Biochemist: What surface of the target does the binder cover?

Structural biologist: A mostly helical face of a DUF484 domain-containing protein from Cereibacter changlensis, where leucines and isoleucines lie among charged side chains. The binder is a three-helix minibinder of 90 residues.

Biochemist: These are the sequences.

Target: MQDNEEIRDRLRSTLGEIPTALLPLIERHQDNLRLLVETLNRAGHPPDVVRESVRDLMAAHENDILAALDGMESK

Starting binder: MTVDEIRRELGPFRAAQEFIIEALIDGGGSRESAERAIEAILDYAEEKIKEYREKGDEESRRKAFIWKAVGIALAYSLLRLLELLSESNQ

Structural biologist: Every structure and outcome here is computed, so each verdict reflects a prediction rather than an assay. Swapped residues are always the binder's, and the partners they touch are the target's.

Biochemist: What does M1I do? Met1 sits in a loop with no steady partner.

Structural biologist: The modelled interaction is essentially unchanged. Ile1 only grazes Glu73, probably too peripheral to matter, and the start remains the running best.

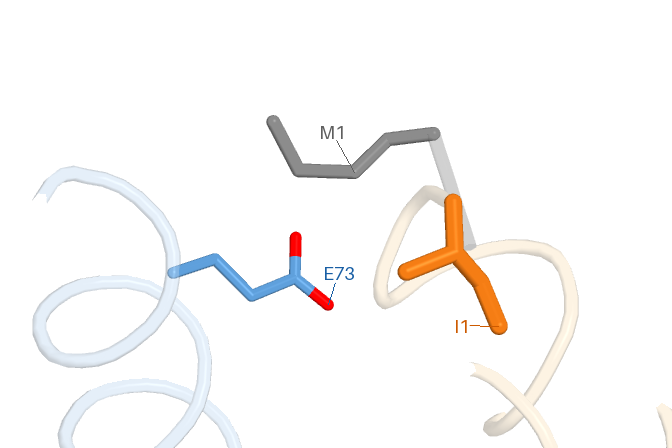
M1I beside target Glu73, with the old binder laid onto the new pose, the old side chain gray, the new orange and target residues blue. Here and below, any dashes link polar atoms that lie close in one sampled model; some don't hold up in repeat predictions, and the text doesn't count them.

Biochemist: And I21R/D26N/Y76L/L82G? On helix 1, Ile21 meets Arg51 and Val54, and Asp26 pairs with Arg51. On helix 3, Tyr76 touches Leu11, Ile18 and Gln30, while Leu82 brushes Asn4.

Structural biologist: The modelled interaction gets far weaker, with no reliable placement of the binder. Adding positive charge and removing an acid beside Arg51 may be responsible, though no swap is isolated.

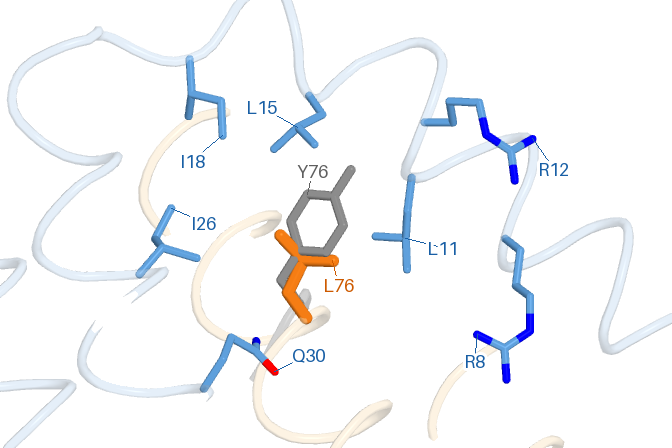
Y76L near target Leu11, Ile18, Ile26 and Gln30.

Biochemist: What about E39Q/R80S/L81R/L82A? Glu39 grazes Ile7 and Arg10, Arg80 hydrogen-bonds to Gln30 and lies against Leu33 and Arg34, Leu81 meets Val54, and Leu82 brushes Asn4.

Structural biologist: That is expected to hurt badly, and the binder's position becomes uncertain. Arginine plausibly suits Val54 poorly, and serine is short for Arg80's role.

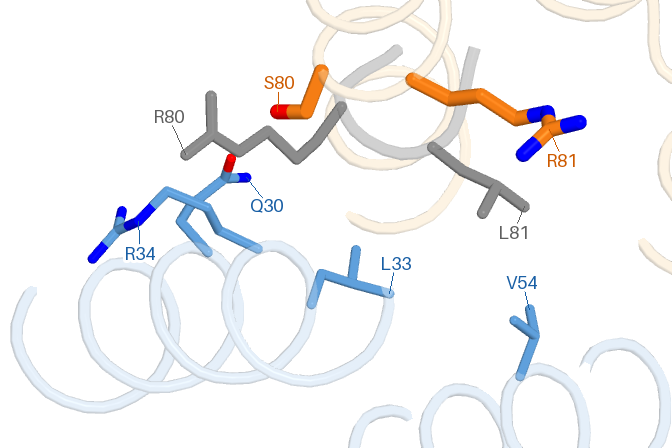
R80S/L81R laid onto the earlier pose, near target Gln30, Leu33, Arg34 and Val54.

Biochemist: In R14N/D26W/I72M/E83S, Arg14, Asp26 and Glu83 form salt bridges with Glu62, Arg51 and Arg8 respectively, and Ile72 rests on Leu15 and Ile18. What happens?

Structural biologist: The modelled interaction weakens sharply, leaving no trustworthy pose. Giving up those charge pairs together is a likely cause.

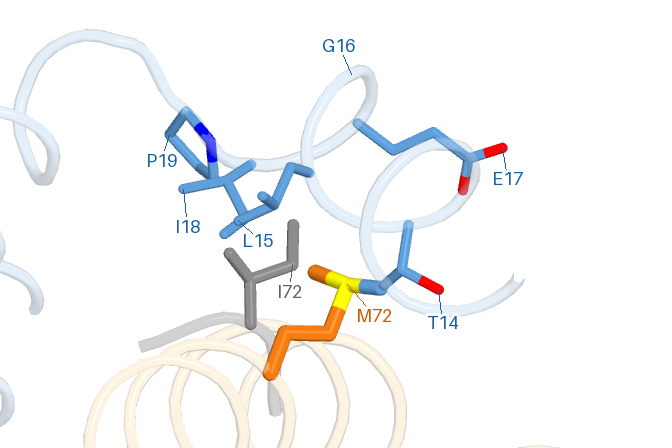
I72M near target Leu15, Gly16 and Ile18.

Biochemist: How about Y76K alone, replacing the ring against Leu11 and Ile18?

Structural biologist: The prediction hardly moves. Lys76 touches Leu11 and Ile26, so its hydrocarbon stem may stand in for the ring. Tyrosine stays.

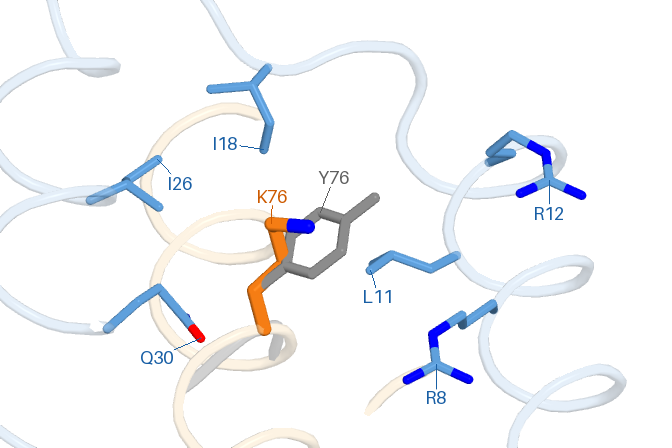
Y76K near target Leu11, Ile18 and Ile26.

Biochemist: And R62Y/K68W/V70A/S77T, all on helix 3? Arg62 skims Glu73, Lys68 touches Leu15, Val70 skims Ile65, Leu66 and Leu69, and Ser77 hydrogen-bonds to His29 beside Met58.

Structural biologist: A large loss is predicted, with no dependable arrangement. Tryptophan or branched threonine might crowd the interface, but there are no contacts to confirm it.

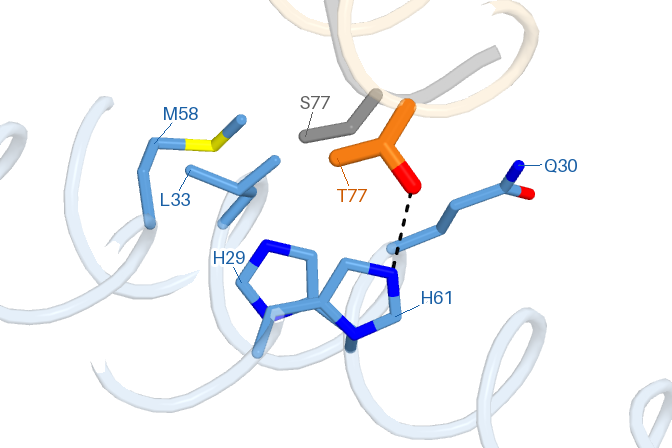
S77T near target His29, Met58 and His61.

Biochemist: What of L42I, on helix 2, where the leucine lies against Arg10 and Leu11?

Structural biologist: The modelled interaction gets stronger, making this the running best. Ile42 reaches Leu11, Thr14 and Leu15, while binder Ala45 meets Leu15 and binder Glu39 pairs with Arg10. Branching nearer the backbone seems to seat this helix better on the nonpolar patch.

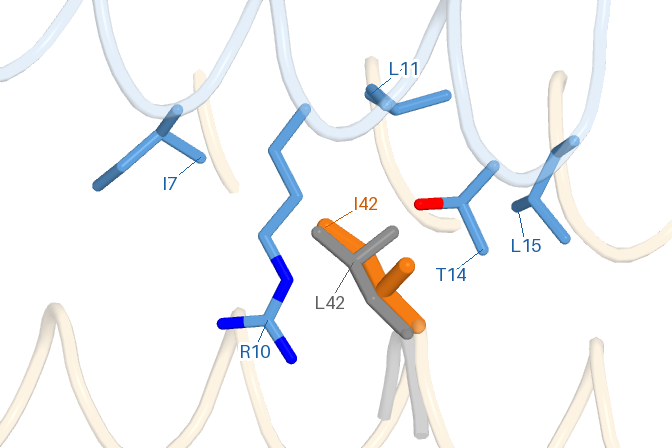
L42I near target Arg10, Leu11, Thr14 and Leu15.

Biochemist: On that background, A73I/Y76Q/L82Q/E83L? Ala73 faces Ile26 and Ile65, Tyr76 covers Arg8, Leu11 and Ile18, Leu82 brushes Asn4, and Glu83 pairs with Arg8.

Structural biologist: It is expected to hurt a great deal. Ile73 adds Leu22 and His61, but Gln76 keeps only Leu11, and Leu83 cannot pair with Arg8. Those losses, or crowding by Ile73, could explain it.

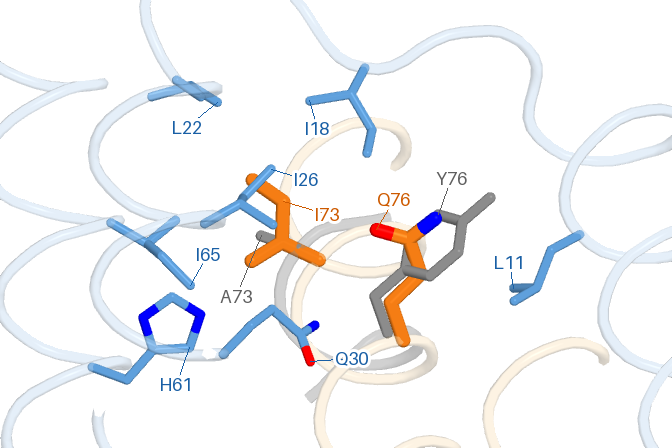
A73I/Y76Q near target Leu11, Leu22, Ile26, His61 and Ile65.

Biochemist: What about I25V/E35Q/L74Y/Y76L? Ile25 touches Pro47, Val50 and Arg51, Glu35 sits by Asp3 and Ile7, Leu74 meets Glu62, and Tyr76 is as before.

Structural biologist: This design is expected to help and becomes the running best. Val25 keeps Pro47 and Arg51, Gln35 hydrogen-bonds to Asn4, Tyr74 hydrogen-bonds to Glu62, and Leu76 spans Leu11, Ile18 and Ile26. Relieving repulsion from Asp3 and giving Glu62 a hydroxyl may both contribute. Y76L also appeared in a design that fared badly, so its neighbours in the set evidently matter.

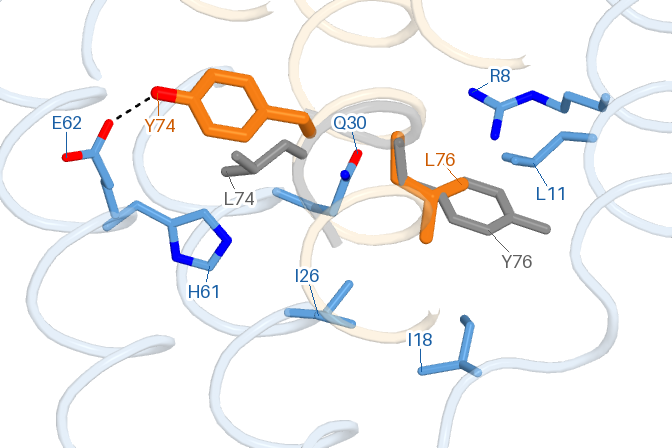
Y76L/L74Y near target Leu11, Ile18, Ile26 and Glu62.

Biochemist: And L79I, where the leucine contacts Asn4, Ile7 and Arg8?

Structural biologist: No real change is predicted, so leucine stays. Ile79 retains Ile7 and Arg8, apparently enough for a similar fit.

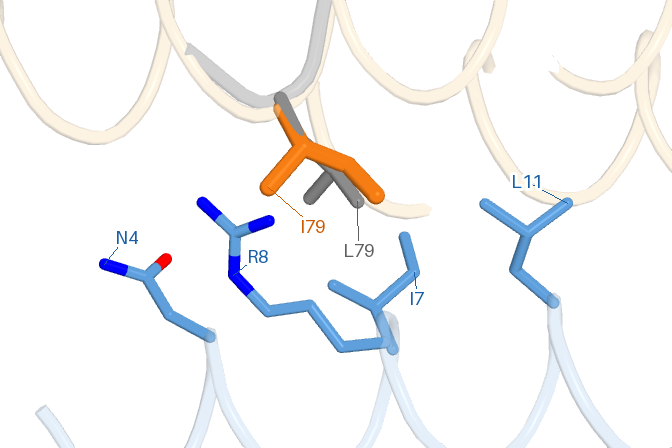
L79I near target Asn4, Ile7 and Arg8.

Biochemist: How does Q35F/I38V/L78I/R80Q fare? Gln35 bonds to Asn4, Ile38 grazes Ile7, Leu78 rests on Met58, and Arg80 engages Gln30 and Leu33 near Arg34.

Structural biologist: The modelled interaction gets weaker. Phe35 loses the Asn4 bond and Ile78 scarcely reaches Met58. Gln80 keeps Gln30 and Leu33 without repelling Arg34, but any benefit seems outweighed.

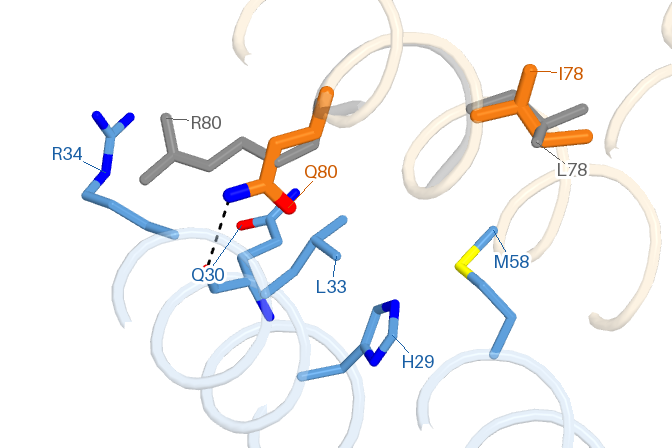
R80Q/L78I near target Gln30, Leu33, Arg34 and Met58.

Biochemist: Then E18L/D26S/Q35N/L84A? Glu18 pairs with Arg55, Asp26 with Arg51, Gln35 bonds to Asn4, and Leu84 covers Leu33, Arg34 and Val37.

Structural biologist: That is expected to hurt. Both salt bridges and the Asn4 bond go, and Ala84 reaches only Val37. Binder Glu22 picks up Arg51, evidently without making up the difference.

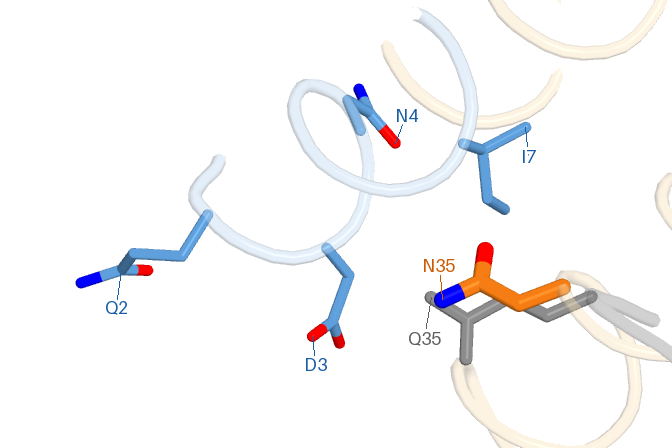
Q35N near target Asp3, Asn4 and Ile7.

Biochemist: What of T2V/V3I/K68R/L84I? Thr2 touches Glu73, Val3 meets Leu69, Asp70 and Glu73, Lys68 now only skims Leu15, Gly16 and Glu17, and Leu84 is as before.

Structural biologist: The modelled interaction strengthens, giving a new running best. Val2 has no steady partner, Ile3 adds Leu66, and Ile84 keeps leucine's contacts. Arg68 hydrogen-bonds to the backbone of Leu15 and Glu17, and binder Glu22 and Arg62 pair with Arg55 and Glu73. Arginine's branched tip may anchor that backbone, though the credit can't be divided.

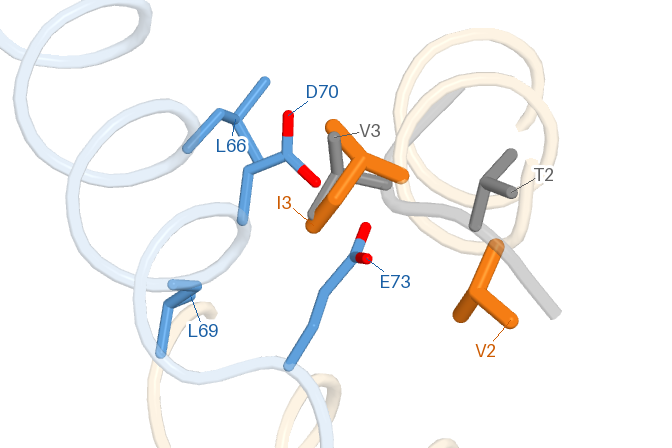
V3I/T2V near target Leu66, Leu69, Asp70 and Glu73.

Biochemist: And S86Q, at a serine without a regular partner?

Structural biologist: The predicted interaction holds level, so serine stays. Gln86 bonds to Asn4 while binder Ser88 loses its bond to Asn41, perhaps an even trade.

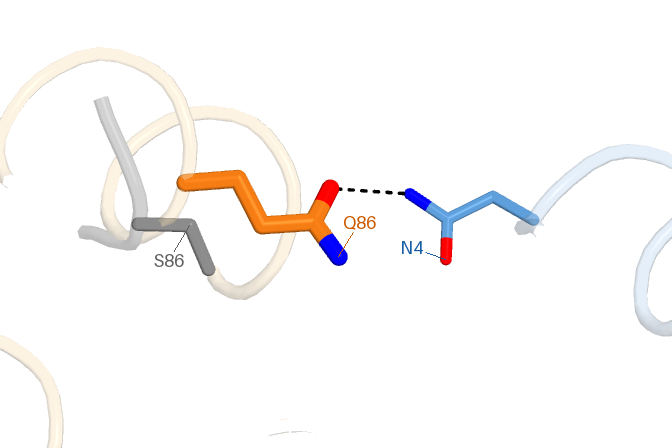
S86Q beside target Asn4.

Biochemist: How about R14E/A69Q/I72H/L82I? Arg14 pairs with Glu62, Ala69 meets Leu69, Ile72 lies on Leu15 and Ile18, and Leu82 brushes Asn4.

Structural biologist: The modelled interaction gets much weaker. Gln69 adds Pro19 and His72 bonds to Gly16's backbone, but Glu14 loses Glu62. Reversing that charge and putting polar groups among nonpolar residues are plausible causes.

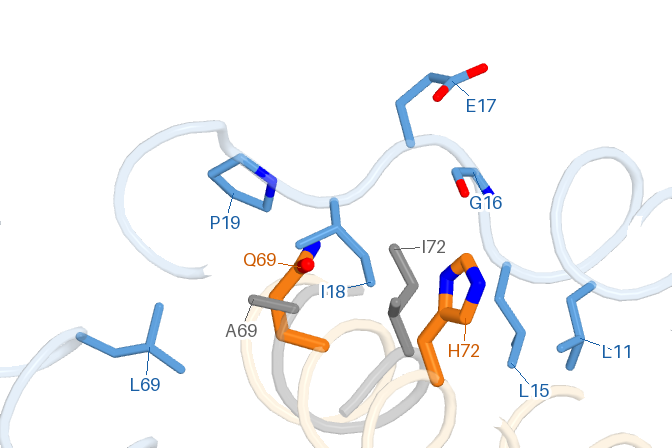
I72H/A69Q near target Leu15, Gly16, Pro19 and Leu69.

Biochemist: What does E87R do, given Glu87's salt bridge with Arg34?

Structural biologist: It is expected to make little difference and isn't kept. Arg87 finds no steady partner, suggesting that this pair near the helix end contributes little.

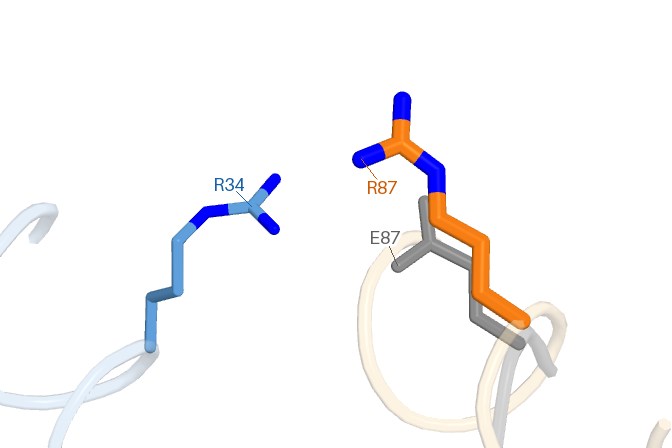
E87R beside target Arg34.

Biochemist: And M1S/Q35W/I84E/S88N? Met1 is free, Gln35 bonds to Asn4, Ile84 covers Leu33, Arg34 and Val37, and Ser88 bonds to Asn41.

Structural biologist: The prediction comes out about even, and the running best stands. Trp35 lies on Asp3 and Ile7, Glu84 loses Leu33 and approaches like-charged Glu38, and Asn88 keeps the Asn41 bond. Either these positions are tolerant or the effects cancel.

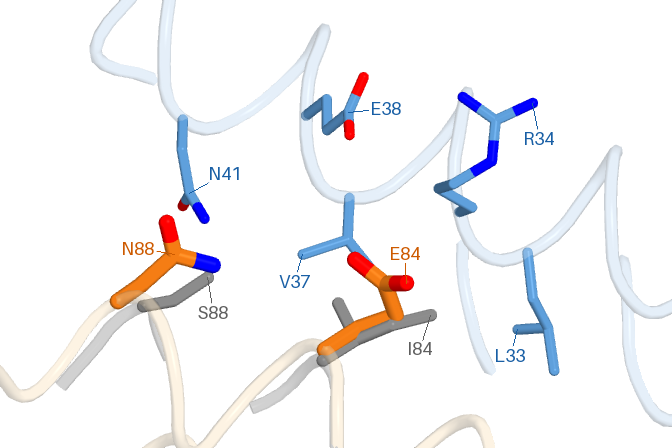
I84E/S88N near target Arg34, Val37, Glu38 and Asn41.

Biochemist: What about R68E/L76F/E83R/E87D? Arg68 holds the Leu15 and Glu17 backbone, Leu76 spans Leu11, Ile18 and Ile26, Glu83 pairs with Arg8, and Glu87 with Arg34.

Structural biologist: Expect it to hurt severely. Phe76 and Asp87 keep their partners, whereas Glu68 loses the backbone bonds and Arg83 loses Arg8. That points toward the charge reversals.

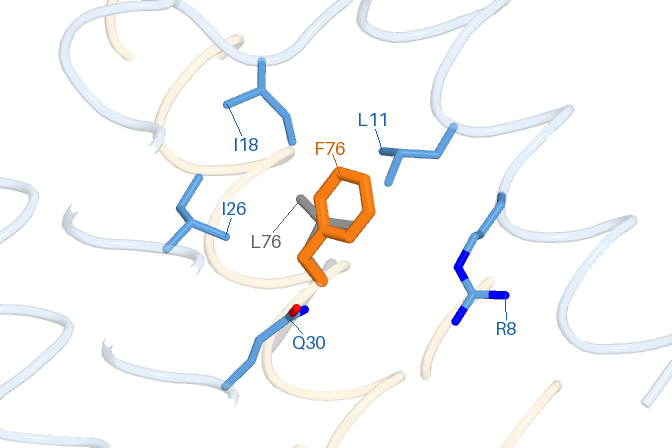
L76F near target Leu11, Ile18, Ile26 and Gln30.

Biochemist: And R62N/A69I/L79Q/L82H? Arg62 pairs with Glu73, Ala69 meets Leu69, Leu79 contacts Asn4, Ile7 and Arg8, and Leu82 brushes Asn4.

Structural biologist: The modelled interaction becomes far weaker. Asn62 and His82 have no steady partners, Ile69 adds Pro19, and Gln79 bonds to Asn4 but leaves Arg8. The lost salt bridge or extra bulk at binder position 69 may be responsible.

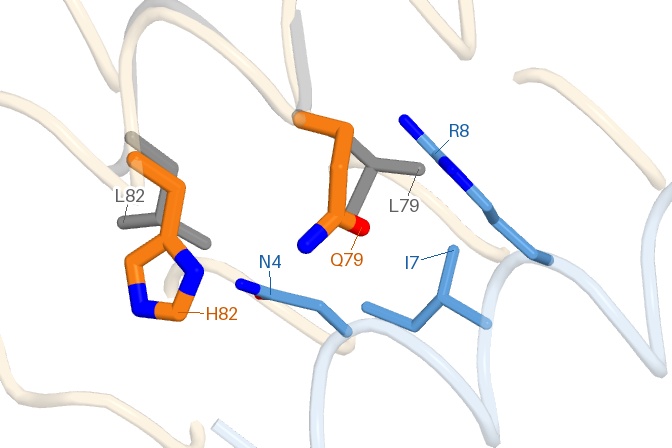
L79Q/L82H near target Asn4, Ile7 and Arg8.

Biochemist: Which design is best overall?

Structural biologist: The one combining L42I, I25V/E35Q/L74Y/Y76L and T2V/V3I/K68R/L84I. Its modelled interaction is far stronger than the start's, with a confidently predicted interface.

Its sequence: MVIDEIRRELGPFRAAQEFIIEALVDGGGSRESAQRAIEAIIDYAEEKIKEYREKGDEESRRKAFIWRAVGIAYALSLLRLLEILSESNQ

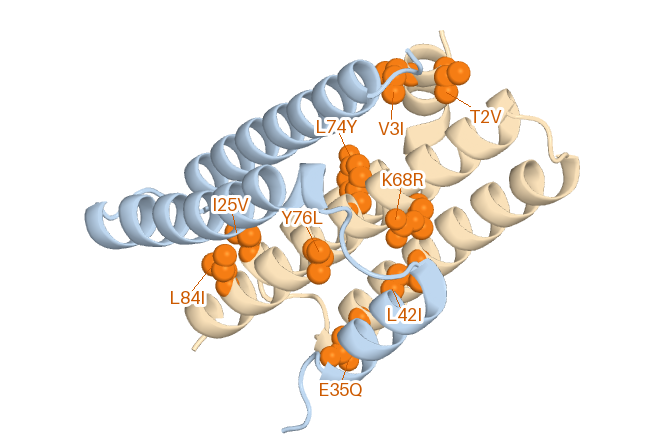
The final complex, with the target pale blue, the binder pale orange and side chains that differ from the start as orange spheres.

Biochemist: So what does this target want from a binder?

Structural biologist: The predictions favor aliphatic side chains at binder positions 42, 72, 76 and 79, covering the target's Ile7, Leu11, Leu15, Ile18 and Ile26. Ile42 is the only gain traced to a single swap. Binder Ile3, Ile21 and Leu81 extend the nonpolar contact to Leu66 and Val54.

Around these, they favor matched charges and hydrogen bonds: binder acids at 18, 26 and 83 for Arg55, Arg51 and Arg8, binder Arg14 and Tyr74 for Glu62, and binder Arg68 for the backbone around Gly16. Binder positions 1, 86 and 87 look forgiving.

They disfavor reversing the charges at binder positions 14, 68 and 83, enlarging Ala69 or Ala73, and replacing Leu82, although its slight contact doesn't explain why. These warnings all come from combined swaps, so each is an inference.